Side-chain replacements in a minibinder for the chaperone LcrH/SycD

A tyrosine stood out among the aliphatic side chains of the binding site, its ring lying where the binder's first and second helices met the target. That target was the type III secretion low calcium response chaperone LcrH/SycD from Bilophila, possibly a single domain of it. Every structure and outcome here was computed, and none rests on a binding measurement.

Target sequence: MTEQKRAAVEYTQEELETMVKAVLNGATIGDVCNVSQDMLESLYSLGYNLYTSGNYKDAETVFSGLCLYDHNDPRFWMGLAGSRQANGKYQEAVDAYGLCSAMGALASPVPLLQAGMCYLKMGDREKAQGAFVVALSMGEEGNPEHDAARGKASAMLAILEQAEK

Starting binder, 87 residues: MSVQEMFSRIKELFREAIELLANGSWKSAKKLFRELLDEYIELLEFAKENYGGDSAEKIEKALRIAKKQRRDFEKAIEEDEEEEEER

Predicted complex (target, then binder):
Amino acid sequence: MTEQKRAAVEYTQEELETMVKAVLNGATIGDVCNVSQDMLESLYSLGYNLYTSGNYKDAETVFSGLCLYDHNDPRFWMGLAGSRQANGKYQEAVDAYGLCSAMGALASPVPLLQAGMCYLKMGDREKAQGAFVVALSMGEEGNPEHDAARGKASAMLAILEQAEK
Amino acid sequence: MSVQEMFSRIKELFREAIELLANGSWKSAKKLFRELLDEYIELLEFAKENYGGDSAEKIEKALRIAKKQRRDFEKAIEEDEEEEEER
Repeated sequence: MTEQKRAAVEYTQEELETMVKAVLNGATIGDVCNVSQDMLESLYSLGYNLYTSGNYKDAETVFSGLCLYDHNDPRFWMGLAGSRQANGKYQEAVDAYGLCSAMGALASPVPLLQAGMCYLKMGDREKAQGAFVVALSMGEEGNPEHDAARGKASAMLAILEQAEK
Repeated sequence: MSVQEMFSRIKELFREAIELLANGSWKSAKKLFRELLDEYIELLEFAKENYGGDSAEKIEKALRIAKKQRRDFEKAIEEDEEEEEER
């Protein structure tokens, strides 16, 4: 790694304790380092453009950095998961979809629908069914995106049940 | 390494990583993210030993996530190296 050449920045013990407590209370590394929300949105746009251009490997890198900078933002975990899924990294995508769902306070069925789709690609029928069942219990009726995701989860469950026969 | 040194190192690595991403230097950015996570994990381990109590569960959760991210970056770097060998 590159050698550190900068002079040390001095902080009082009280300032250091405040910074550690902020991190422990849910502040992100981006907050501690005073990174503007505008900077994070610009990087998000970069990751999104890479993804829509089919450059899934580089999109994954940008979203991975975003998740490190702000681990509380479900959009960044969703972008990471989608990039991994498109790049065929299904278990890693499932892990990120799970964190996306948790950081979004379990409000949307979309991450777990997609985790179920990843499990199907991995050949893990039981975990796919489990993810689809959980997705059916999430979200709000009347929200078009949530309704569509639950509908797809239901259709996938029906397909899997038919294949058992 | 003191807490002050940990924070200074983290801030510098973070600034460098942003510049690498902006310039499209993806392989170098991944290596810097790995180093940043090493410093952050060390900070979290320090916090775990010195600021436990009510924060202990939050520290453990943050540490699990950071270690997972570190493993993911390590794997991505290894994949880059494998691709270079196969060219």

In the starting model, the binder's first two helices lay against largely hydrophobic surface around that tyrosine, target Tyr69, while the third reached charged residues including target Lys57, Arg84 and Lys89. Each candidate was built on, and compared with, the best design so far, called the reference.

1. Lys11→Gln, in the binder's first helix, weakened the modelled interaction. The lysine had hydrogen-bonded to target Tyr11 and rested against target Cys33. Glutamine can also form hydrogen bonds, but it is shorter and uncharged, so reach or charge may have mattered. The candidate could not be placed reliably on the target, leaving its new contacts unknown, and the starting design remained the reference.

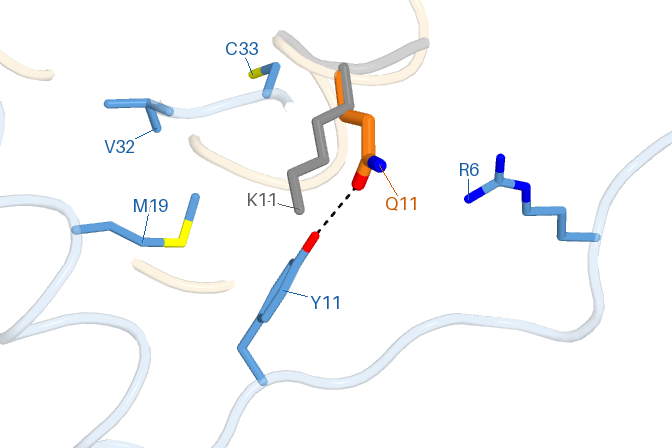
Lys11→Gln near target Arg6, Tyr11, Met19, Val32 and Cys33, with the old side chain in gray, the new one in orange and target residues in blue. Only one of the repeated predictions is pictured each time, with dashes for its possible hydrogen bonds; the text goes by what most predictions agree on, which may be fewer bonds.

2. Leu36→Phe and Leu37→Tyr, made together in the second helix, were far inferior by the score. Both leucines had pressed against target Leu68, and with the aromatic pair no trustworthy binding arrangement emerged. Two rigid rings may have been too bulky for a space that suited leucines, although the effect of each could not be separated. Both were discarded.

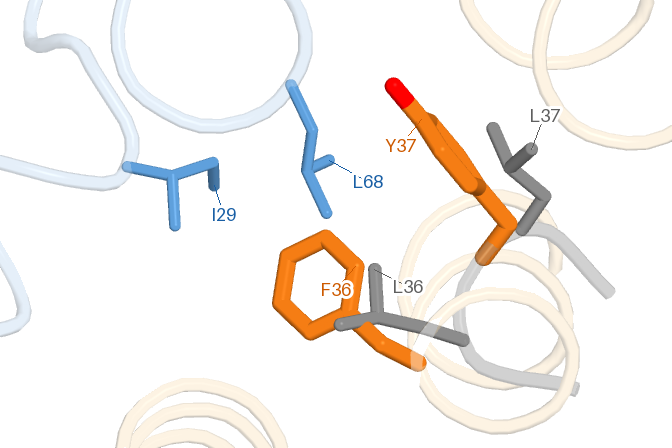
Leu36→Phe and Leu37→Tyr beside target Ile29 and Leu68.

3. With Lys11→Phe and Trp26→Arg, the modelled interaction became much weaker. The tryptophan, in the second helix, had covered target Leu46, Leu50, Thr61 and Val62, and had both touched and hydrogen-bonded to target Asp58. Arginine would bring a charge into that mostly nonpolar patch, while phenylalanine could not reproduce the hydrogen bond made by binder Lys11. Either might explain the loss, but the binder's placement was too uncertain to tell, and the reference stood.

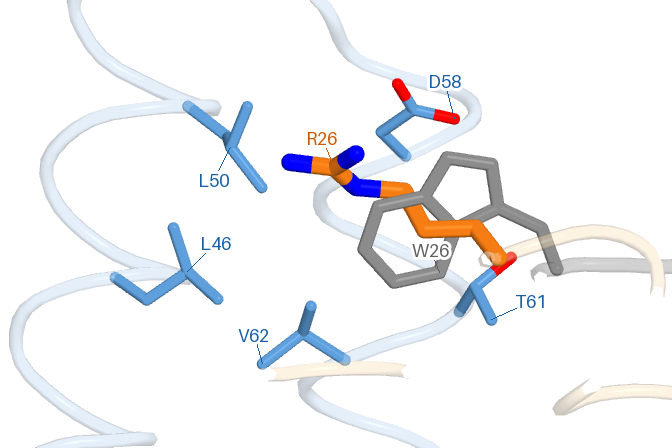
Trp26→Arg among target Leu46, Leu50, Asp58, Thr61 and Val62.

4. Ile18→Val with Glu35→Asp left the score about level. In the first helix, the isoleucine had reached target Val35, Met39 and Tyr69; the shorter valine retained only Tyr69. Neither acid at binder position 35 had a lasting contact with the target. Some of the packing at position 18 therefore seemed dispensable, but the candidate offered no gain and was not kept.

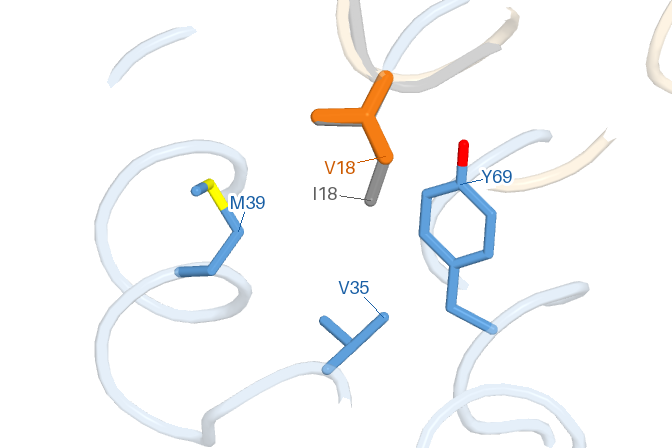
Ile18→Val with target Val35, Met39 and Tyr69.

5. The candidate carrying Glu35→Arg and Leu36→Lys was far inferior by the score. It had no dependable bound structure and was dropped. Binder Glu35 had made no persistent contact, whereas Leu36 had lain against target Leu68, a poor partner for a charged amine. That made the lysine the likelier cause, though reversing the charge at position 35 could also have contributed.

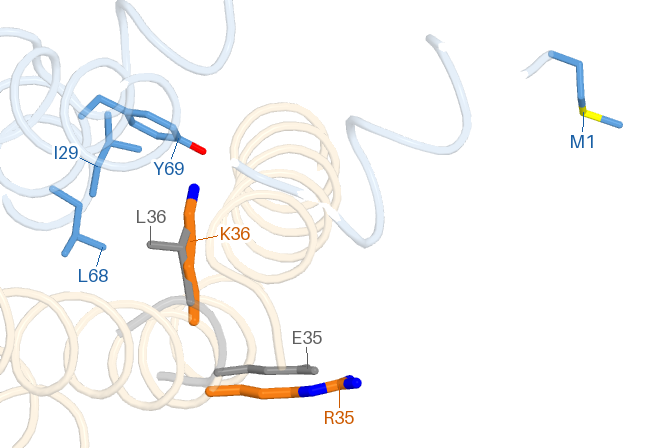
Leu36→Lys and Glu35→Arg, drawn with target Met1, Ile29, Leu68 and Tyr69.

6. Trp26→Phe made the modelled interaction much stronger. The phenylalanine stayed in contact with target Leu50, Asp58, Thr61 and Val62, but gave up the tryptophan's contact with Leu46 and its hydrogen bond to Asp58. The shorter contact list did not itself explain the gain. Possibly the smaller ring settled more easily into the patch while preserving the nonpolar character that arginine had lacked. This candidate became the reference.

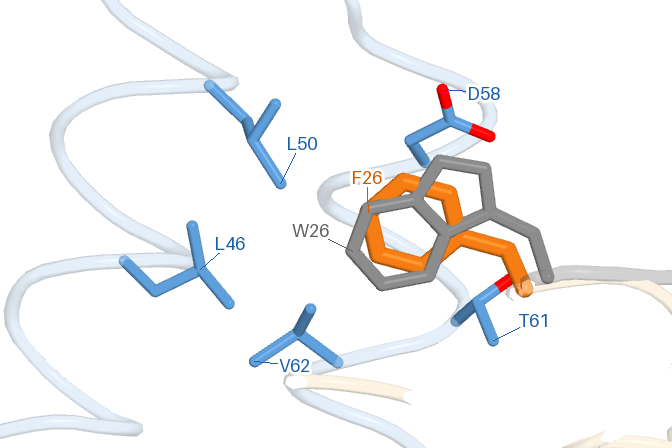
Trp26→Phe against target Leu46, Leu50, Asp58, Thr61 and Val62.

7. Ser2→Leu and Phe46→Leu together made no appreciable difference to the modelled interaction. Near the binder's N-terminus, the serine had only grazed target Glu15, and the leucine lay against target Glu10 instead. In the second helix, position 46 exchanged target Leu16 for Val9. These partners all belonged to the target's N-terminal stretch, which appeared to accommodate either arrangement. The reference was unchanged.

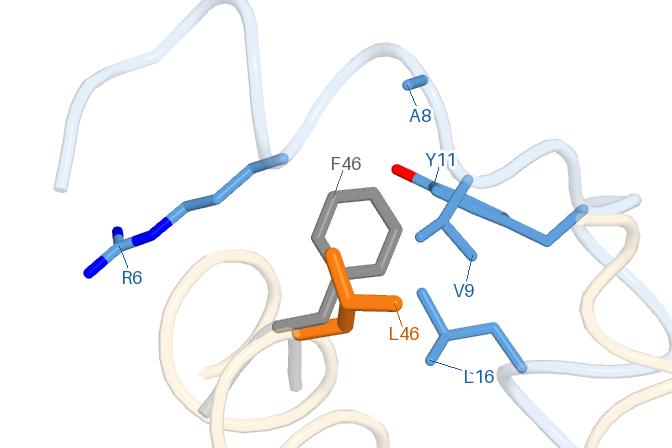
Phe46→Leu near target Arg6, Ala8, Val9, Tyr11 and Leu16.

8. Phe14→Val, in the first helix, proved superior by the score. The phenylalanine had touched target Ile29, Cys33, Val35 and Tyr69. Valine kept Cys33 and Tyr69, and its backbone formed a hydrogen bond to the latter. Relative to the reference, binder Ile18 and Phe33 also gained contact with Tyr69, while Ile18 lost target Leu43. Removing the large ring may have let the tyrosine nestle closer to both helices. The valine was carried forward alongside Phe26.

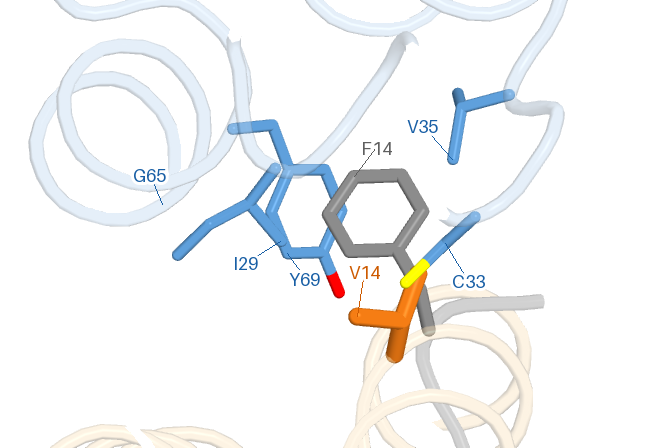
Phe14→Val with target Ile29, Cys33, Val35, Gly65 and Tyr69.

9. After Tyr40→Val, the modelled interaction was much weaker. The tyrosine had extended from the second helix to target Val23 and Ile29, whereas valine only brushed Ile29. The same small residue that had helped at position 14 was probably too short to span the gap here. Binder Tyr40 was retained.

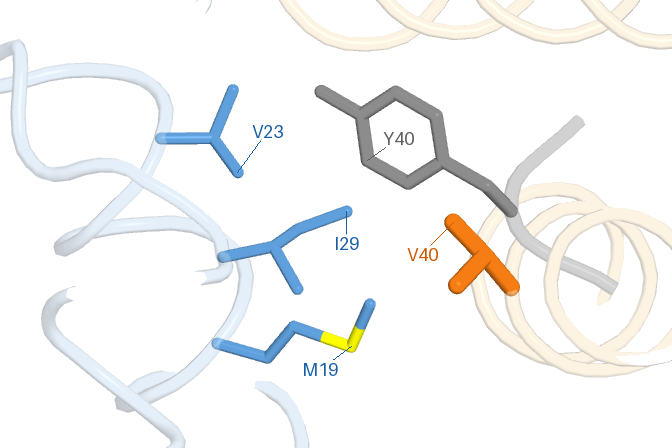
Tyr40→Val facing target Met19, Val23 and Ile29.

10. Combining Gln4→Glu with Tyr40→Ala gave a candidate far inferior by the score. The glutamine, early in the first helix, had rested on target Leu16; the glutamate made only glancing contact with it and with target Tyr11. Alanine at position 40 had no consistent target contact at all. Given the result with valine, the missing ring could have accounted for the loss, so the cost of the glutamate remained unknown. Neither replacement was kept.

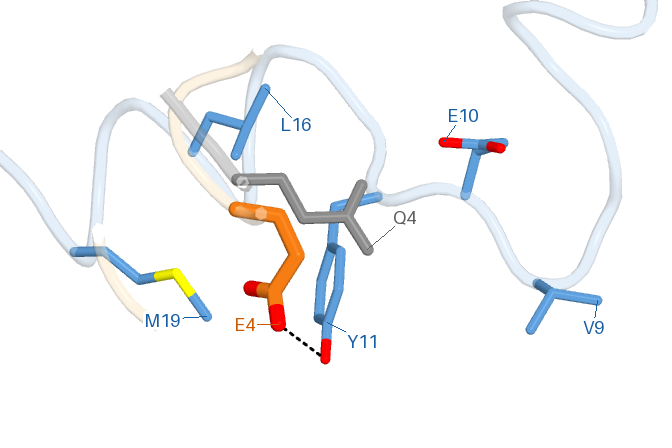
Gln4→Glu near target Val9, Glu10, Tyr11, Leu16 and Met19.

11. The modelled interaction held roughly steady with Leu13→Phe and Leu21→Met, both in the first helix. Position 13 barely reached target Tyr69 with either side chain. Methionine at position 21 met target Leu43 and Val62 just as leucine had, suggesting that a flexible hydrophobic chain of similar size could do the same job. The reference stayed as it was.

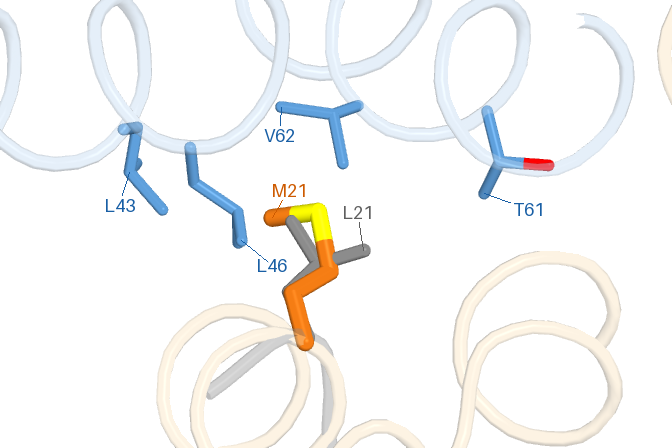
Leu21→Met beside target Leu43, Leu46, Thr61 and Val62.

12. Ser8→Glu, paired with Leu13→Phe, weakened the modelled interaction. The serine, in the first helix, had sat against target Ala8 and hydrogen-bonded to the backbone of target Val9, and the glutamate held neither contact. The phenylalanine again only skimmed target Tyr69. Since it had been tolerated in the preceding candidate, suspicion fell on the glutamate, whose longer, charged side chain would be a poor substitute for a short hydroxyl beside a backbone. The pair was set aside.

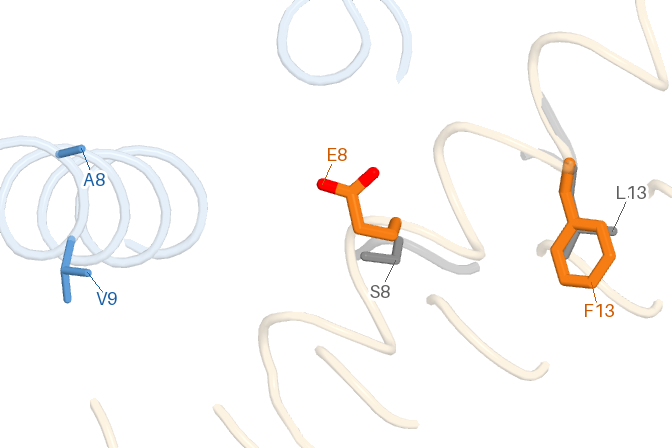
Ser8→Glu and Leu13→Phe, shown with target Ala8 and Val9.

13. Asp80→Trp, in the third helix, came out far inferior by the score. The aspartate had formed a salt bridge with target Lys57, while the tryptophan merely lay against that lysine. A new hydrogen bond between binder Lys30 and target Thr61 did not make up the difference. Because Lys30 also sat near Lys57, the acid may have both attracted the target and offset repulsion between the two lysines. The aspartate stayed.

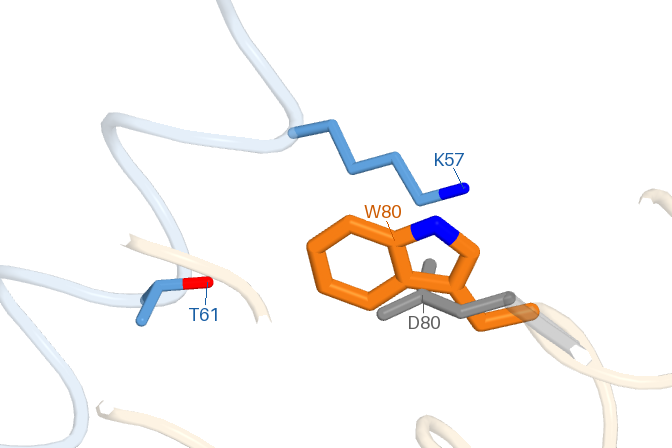
Asp80→Trp with target Lys57 and Thr61.

14. Ile18→Leu and Glu83→Asp scored about the same as the reference. Leucine preserved the contacts with target Val35, Met39 and Tyr69, and the shorter acid in the third helix still formed a salt bridge with target Lys57. Elsewhere, binder Gln4 picked up a contact with target Tyr11. Chemical character seemed to matter more than exact shape at the two replaced positions, and the candidate was not adopted.

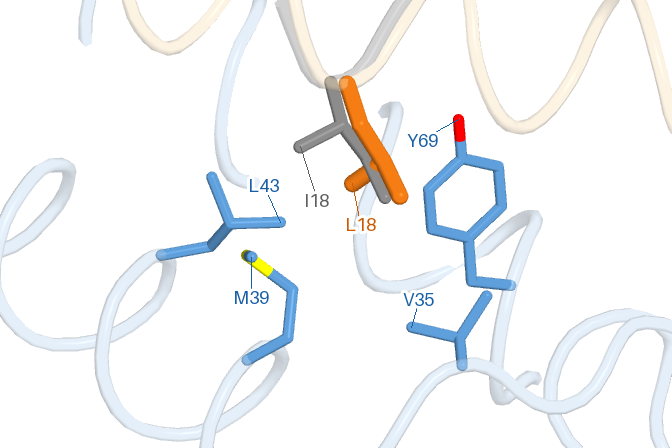
Ile18→Leu among target Val35, Met39, Leu43 and Tyr69.

15. With Ala47→Leu and Ala76→Glu, the modelled interaction grew stronger. In the second helix, the alanine had touched only target Leu24, whereas leucine also reached Val20 and Val23. In the third, position 76 went from no stable contact to a salt bridge with target Lys89, although it lay near the like-charged target Glu60 and binder Glu79 lost its own bridge to Lys89. Binder Gln4 and Phe7 gained contact with target Tyr11, Gln4 also hydrogen-bonding to its backbone, while binder Val3 left target Leu16. Fuller hydrophobic packing and the relocated salt bridge were both plausible contributors, and neither was tested alone. Both replacements were kept.

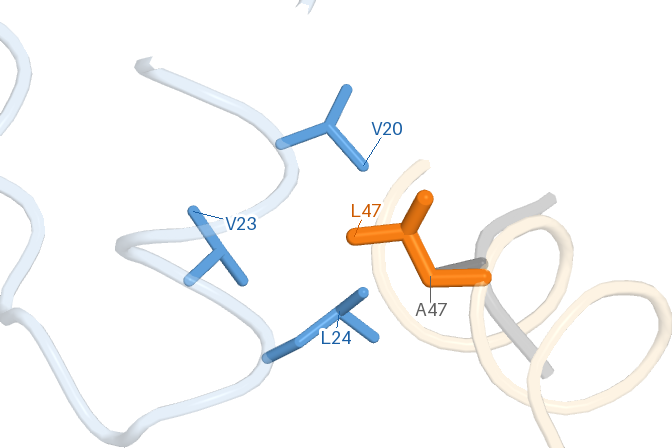
Ala47→Leu against target Val20, Val23 and Leu24.

That candidate was the best overall, carrying Phe14→Val, Trp26→Phe, Ala47→Leu and Ala76→Glu. It was far superior to the starting design by the score, and its interface was predicted with confidence.

Final binder: MSVQEMFSRIKELVREAIELLANGSFKSAKKLFRELLDEYIELLEFLKENYGGDSAEKIEKALRIAKKQRRDFEKEIEEDEEEEEER

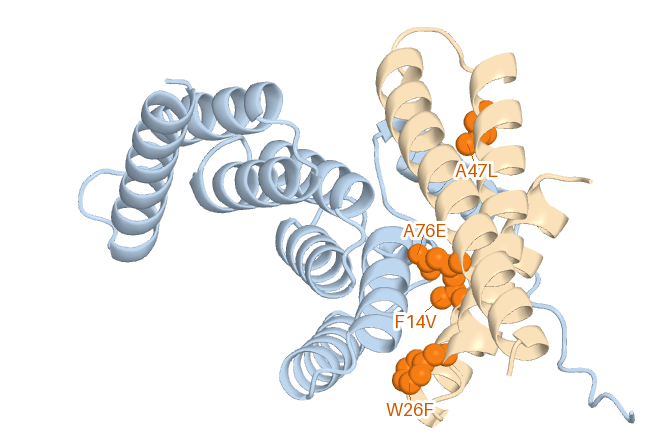
The whole final complex, with the target in pale blue, the binder in pale orange and the side chains that differ from the start as orange spheres.

For this target, the predictions favored hydrophobic side chains sized to each patch. On the binder, that meant a small valine at position 14 beside target Tyr69, phenylalanine over tryptophan at 26 against target Leu50 and Val62, and the long reach of Tyr40 toward target Ile29. Leucines at 36 and 37 suited target Leu68, and positions 18 and 21 accepted similar nonpolar substitutes. Among polar contacts, the predictions favored Lys11 near target Cys33, probably Ser8 against the target backbone, and acids at 80 and 83 facing target Lys57. Leu47 and Glu76 were supported only as a pair. They disfavored shortening Tyr40, exchanging Lys11 for glutamine and trading the Asp80 salt bridge for bulk. Less certainly, because these replacements came in pairs, they argued against positive charge at 26 or 36 and against aromatic rings at both 36 and 37.